# Mutating a nanobody against an excisionase-family DNA-binding protein

The target is an excisionase-family DNA-binding domain protein from Burkholderiales.

Target sequence: MSTPTESVLTVKEVADYLRVNQRTVYRLAVERRLPGFKVGATWRFKRGDIDAWIAAQSSAIASPDAAAAPGEGRKT

Starting nanobody, numbered sequentially rather than by an antibody scheme: QLQLVESGGGLVQAGGSMRLSCAASGTIEANVNGWHRQAPGKQRELVAKIFLHRTGYDDSVKGRFTISRDNTKNTVYLQMNSLKVEDTAVYYCAAAVLTGGRKVYWGQGTQVTVSS

Predicted starting complex, target first:
Amino acid sequence: MSTPTESVLTVKEVADYLRVNQRTVYRLAVERRLPGFKVGATWRFKRGDIDAWIAAQSSAIASPDAAAAPGEGRKT
Amino acid sequence: QLQLVESGGGLVQAGGSMRLSCAASGTIEANVNGWHRQAPGKQRELVAKIFLHRTGYDDSVKGRFTISRDNTKNTVYLQMNSLKVEDTAVYYCAAAVLTGGRKVYWGQGTQVTVSS
Repeated sequence: MSTPTESVLTVKEVADYLRVNQRTVYRLAVERRLPGFKVGATWRFKRGDIDAWIAAQSSAIASPDAAAAPGEGRKT
Repeated sequence: QLQLVESGGGLVQAGGSMRLSCAASGTIEANVNGWHRQAPGKQRELVAKIFLHRTGYDDSVKGRFTISRDNTKNTVYLQMNSLKVEDTAVYYCAAAVLTGGRKVYWGQGTQVTVSS
């Protein structure tokens, strides 16, 4: 029996966790916007990676400073 | 390319309520969405943010403003209650899409004027 501390989630489990449609989870994974990996034809997600991704998103919108992508360049 | 269009602003009396809407041109479910405001002569400041089911608010609006979203309509809302004159500002909808690098999209803004 392997360690229980790092959960590996399915698309359905991530969808339930994030409260989004499974189709959205699949799309985000294929587009490399959600951290995941394939096992054969299926997507799997480490719970820790999902939590880190959530934390990173929470800080992304904090300031209208120069953090925008170069193509957004609306600097002084 | 994500486009954001704010609506719902206008003139309101102090103590009143107003709902702002931000319609997105694509899915918003996994984006960080937020509202900023810029009062005359001040820097733009974050008012509220939502990511999945987690929300955050500036202390000046806690208990009065509520951010929410409808993923089926790709729309983010800001319900503003108990409005004060100091809430007068241009309100901007923002969305962050994180795919290795940060990309932040902004709407054009909607004016909210609170009269006493």

Every structure and binding verdict here comes from computation, not from measurement.

## CDR3 and target R33

The first mutant, T99Q, ranks better than the starting nanobody. The starting sequence cannot be placed reliably on the target, whereas the mutant docks with Q99, in CDR3, against target R33. Glutamine reaches farther than threonine and may lie more easily along the arginine side chain. T99Q becomes the working design.

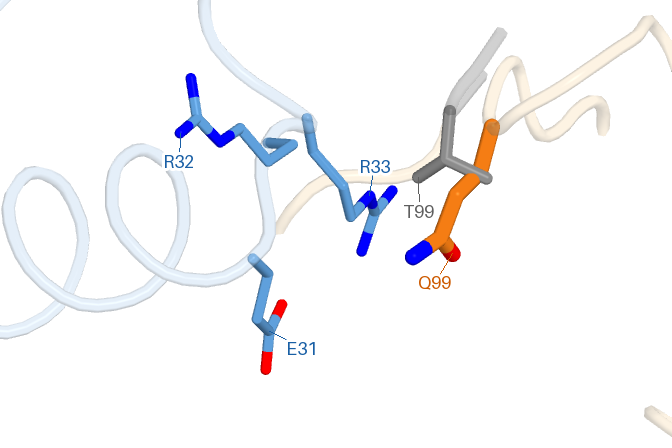
T99Q near target E31, R32 and R33, with the old side chain in gray, the new one in orange and target residues in blue. The close-ups each come from a single predicted structure, whose polar contacts are dashed; the discussion ignores those that don't recur across predictions.

## CDR1 and CDR2, facing target I61 and L18

V32F, in CDR1, is expected to hurt. V32 rests against the target helix at Q57 and I61, and with phenylalanine there is no dependable binding mode. The ring is probably too large for the space beside the helix, so valine stays.

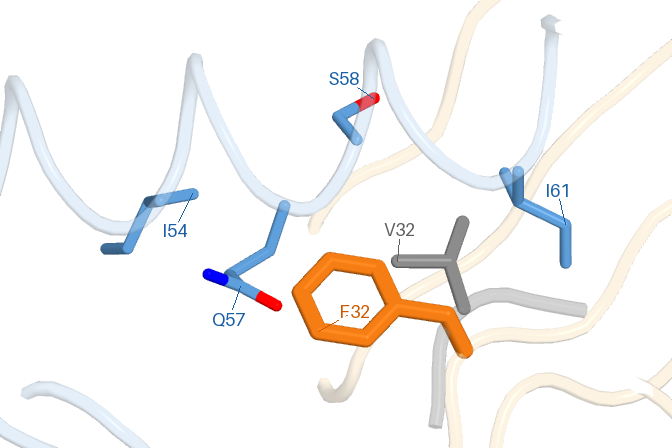
V32F with target I54, Q57, S58 and I61.

The CDR2 pair L52I+H53Q scores below the working design and is dropped. Binder L52 contacts target L18, while H53 lies against target R19 and hydrogen bonds to its backbone. The double mutant has no trustworthy placement. Isoleucine branches closer to the backbone and glutamine lacks the histidine ring, so either could spoil the fit.

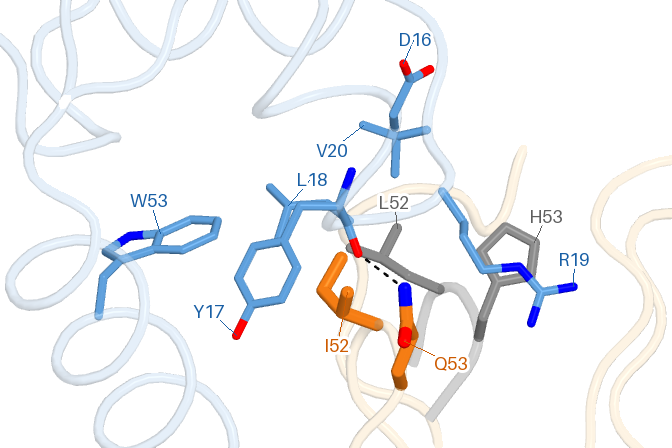
L52I+H53Q with target Y17, L18, R19, V20 and W53.

With V32P, predicted binding is stronger. Proline keeps valine's contacts with target Q57 and I61, although binder E29 loses its hydrogen bond to target T24, and binder H36 and A94 lose their packing against I61. The contacts alone do not explain the gain. Proline may steady the loop while staying compact enough to fit where phenylalanine apparently cannot. V32P joins T99Q in the working design.

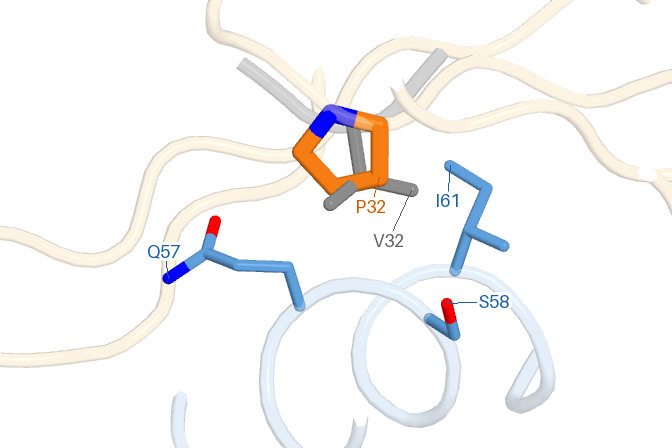
V32P with target Q57, S58 and I61.

L52R ranks far worse and is discarded. Leucine makes a hydrophobic contact with target L18, but the arginine mutant cannot be docked with any certainty. A likely reason is the cost of pushing a charged group into a nonpolar patch, where little replaces the water it sheds.

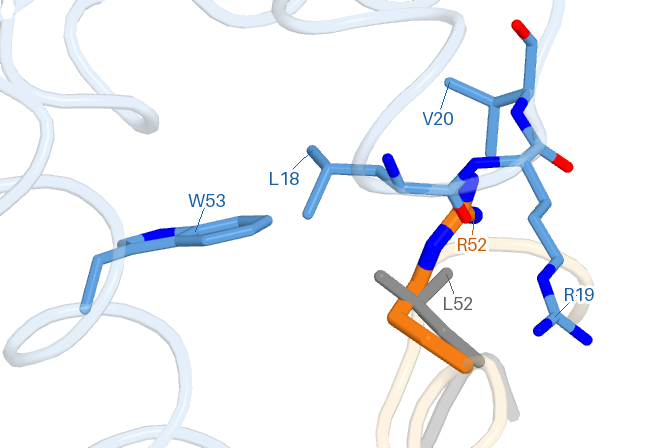
L52R laid onto the earlier design's pose, with target L18, R19, V20 and W53.

L52S is predicted to be deleterious, so leucine remains. Serine still touches target L18 and adds a hydrogen bond to its backbone. Elsewhere, binder E29 gains hydrogen bonds to target T24 and the N21 backbone, and binder K49 meets target S58. These additions apparently do not repay the loss of leucine's nonpolar bulk: more hydrogen bonds need not mean a better interface.

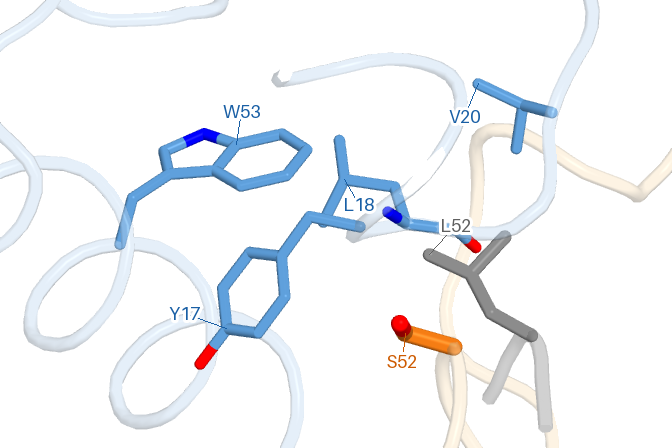
L52S with target Y17, L18, V20 and W53.

## The helix around target A60

R102K, in CDR3, is predicted to be neutral and is not adopted. R102 hydrogen bonds to the backbone of target A60 and S63 and lies against A60 and A66. Lysine retains only the packing with A60. Since the ranking hardly moves, arginine's extra interactions seem to contribute little on balance.

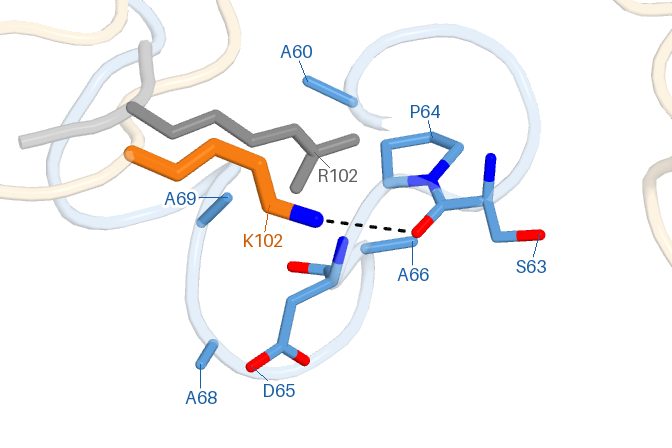
R102K with target A60, S63, P64, D65 and A66.

G34D+L98Y scores far below the working design. In CDR1, G34 only grazes target I61, whereas aspartate presses a charged side chain against it. In CDR3, L98 lies along target A56, Q57 and A60, whereas tyrosine meets R33, P35 and W53. The nanobody shifts: its A94 and W106 reach I61, but H36 loses its hydrogen bond to the I61 backbone, K49 leaves I61, and L46 leaves target A62. Either the charge or the larger ring could be responsible, and neither is kept.

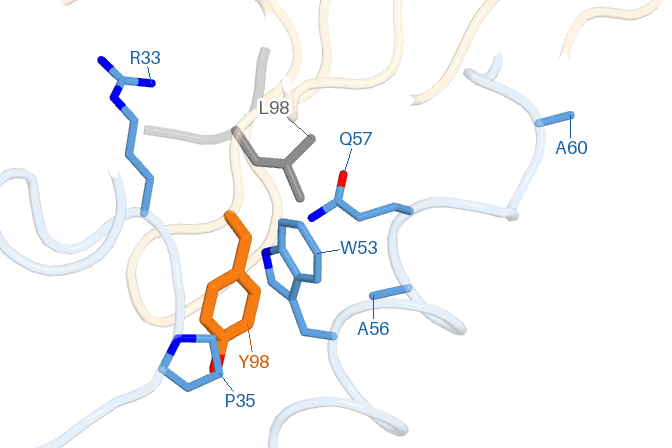
L98Y with target R33, P35, W53, A56, Q57 and A60.

## Target I54 and the edge of CDR3

R54F is expected to help. In CDR2, binder R54 hydrogen bonds to target Y17 and contacts target I54. Phenylalanine gives up that bond but keeps the isoleucine contact, for which a nonpolar ring is plausibly a better partner. Binder H53 also gains packing with target L18 and a hydrogen bond to its backbone, and binder A94 regains target I61. R54F is carried forward.

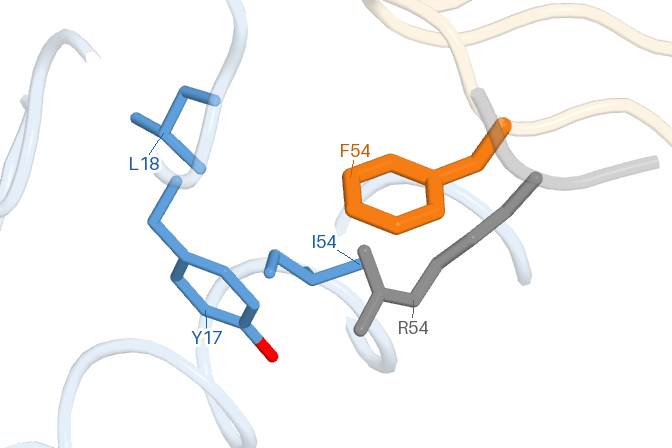
R54F with target Y17, L18 and I54.

K103N ranks about level with the working design. Neither lysine nor asparagine makes a lasting contact with the target from this CDR3 position, which fits the indifference to losing a charge. K103 stays.

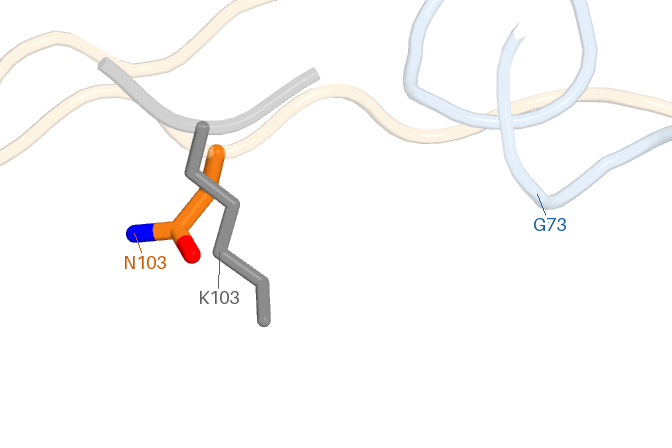
K103N with target G73.

## The patch around target L18 and W53, and the adjoining helix

N33M+L52F is predicted to be beneficial. In the working design, L52 now touches target L18 and W53, and phenylalanine keeps both while extending to V20. Binder position 33, in CDR1, only brushes target I61 as either asparagine or methionine, and binder N31 loses a hydrogen bond to target R33. Fuller coverage of the hydrophobic patch is an appealing explanation, but the mutations arrive together and neither can take sole credit. Both enter the working design.

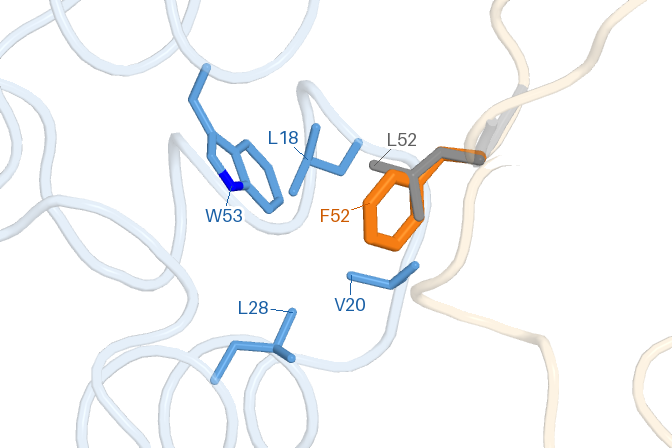
L52F with target L18, V20, L28 and W53.

For F52L+L98R, predicted binding is weaker. Returning to leucine keeps target L18 and W53 but gives up V20. L98 sits against target Q57 and A60, while arginine finds no stable partner. The nanobody moves, so that its A96 leaves target A60 and Q99 leaves target R33, though N31 regains its bond to R33 and V104 reaches target P64. Both mutations remove packing, so the blame cannot be divided. The pair is rejected.

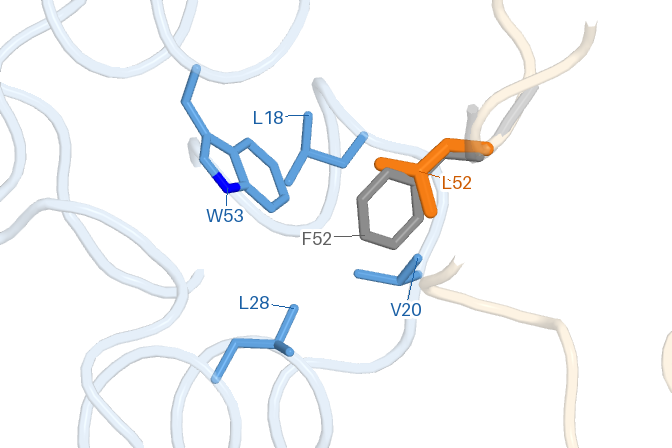
F52L with target L18, V20, L28 and W53.

M33D is predicted to be strongly deleterious. Methionine makes only marginal contact with target I61, yet aspartate leaves the complex without a reliable arrangement. Since the similarly sized asparagine allows docking, charge is the likelier problem, whether near I61 or within the nanobody's own loop structure. M33 is retained.

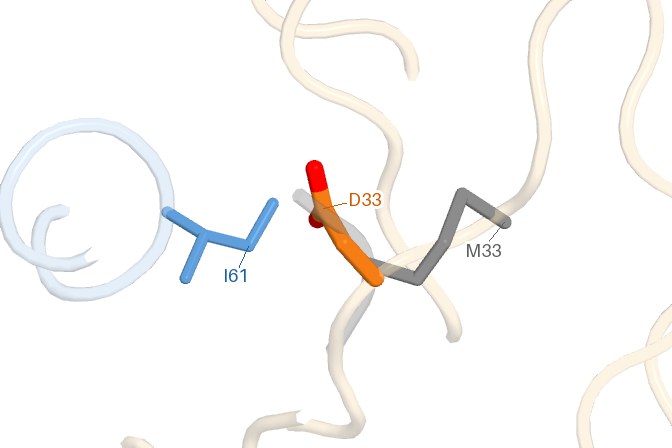
M33D laid onto the earlier design's pose, with target I61.

H53G ranks far worse, and histidine stays. H53 lies against target L18 and R19 and hydrogen bonds to the L18 backbone, whereas glycine manages only a glancing contact with L18. Removing the side chain probably costs an anchor, and glycine's flexibility may loosen CDR2 as well.

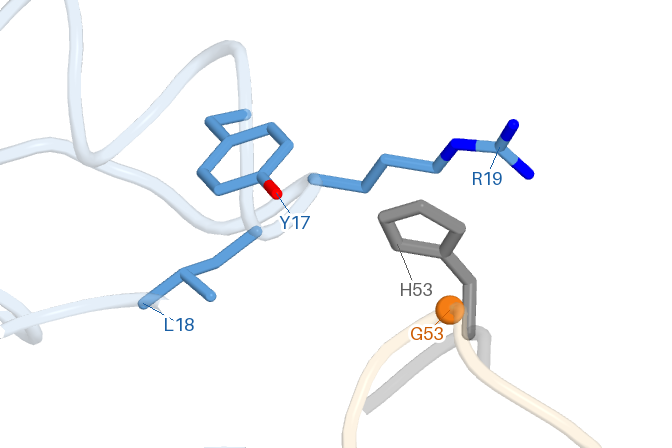
H53G with target Y17, L18 and R19.

F52V+A95M is expected to hurt badly. Valine keeps target L18 but no longer reaches V20 or W53. Binder position 95, in CDR3, skims target I61 before and after, and binder N31 recovers its hydrogen bond to target R33. Reduced hydrophobic coverage fits the serine result at 52, but methionine at 95 could also crowd the nanobody internally. Neither mutation is kept.

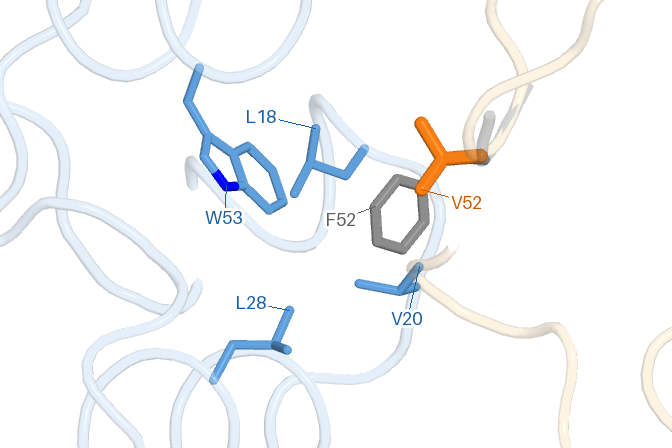
F52V with target L18, V20, L28 and W53.

H53Q+L98H scores below the working design and is set aside. Glutamine keeps target R19, loses L18 and moves the hydrogen bond to the backbone of target Y17. Histidine at 98 trades leucine's contacts with target Q57 and A60 for a faint one with R33. The binding mode shifts, separating binder A96 from target A60 and Q99 from R33. Lost packing in either loop could account for the result.

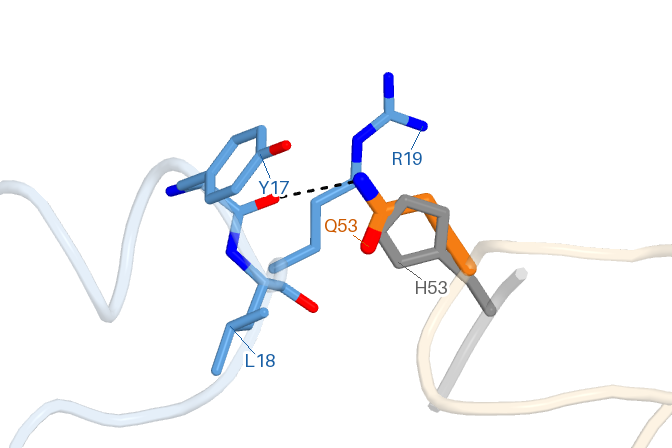
H53Q with target Y17, L18 and R19.

## The interface as a whole

The best design is V32P+N33M+L52F+R54F+T99Q, which ranks far better than the start and has a confidently predicted interface.

Final sequence: QLQLVESGGGLVQAGGSMRLSCAASGTIEANPMGWHRQAPGKQRELVAKIFFHFTGYDDSVKGRFTISRDNTKNTVYLQMNSLKVEDTAVYYCAAAVLQGGRKVYWGQGTQVTVSS

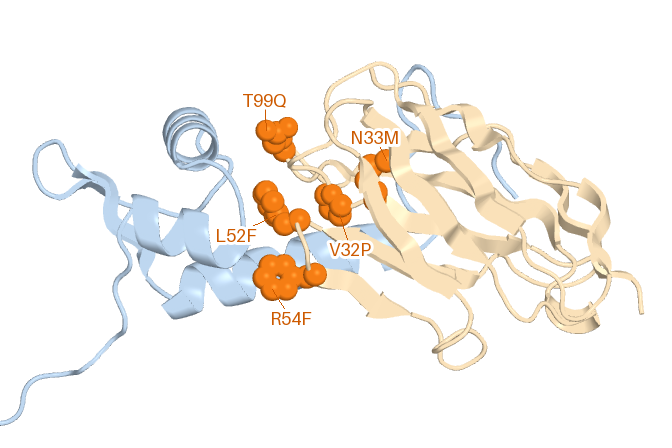
The whole final complex, with the target in pale blue, the binder in pale orange and side chains that differ from the start as orange spheres.

The predictions favor an aromatic CDR2 over the target's hydrophobic patch. Binder F51 meets target W53, I54 and Q57, F52 covers L18, V20 and W53, and F54 lies against Y17 and I54. The preference for phenylalanine over arginine at 54 rests on a single mutation, while its advantage over leucine at 52 is inferred from pairs. Between them, histidine is favored at 53, where it both packs and hydrogen bonds to the target L18 backbone.

Along the target helix from Q57 to I61, the models favor nonpolar side chains of modest size: compact proline at binder position 32 and leucine at 98, with A94 and A96 alongside. Every replacement of L98 comes with a shifted complex and a lower ranking, though always together with another mutation. Glutamine is favored over threonine at 99, facing target R33. The final model also has a salt bridge from binder E29 to target R27 and framework contacts from H36, L46 and W106, none probed by mutation. Binder positions 102 and 103 tolerate the substitutions tried.

The predictions argue against a large ring at binder position 32, aspartate at 33 and possibly 34, a charged or small residue at 52, and glycine at 53. Overall they favor well-fitted nonpolar packing over hydrogen bonds gained at its expense.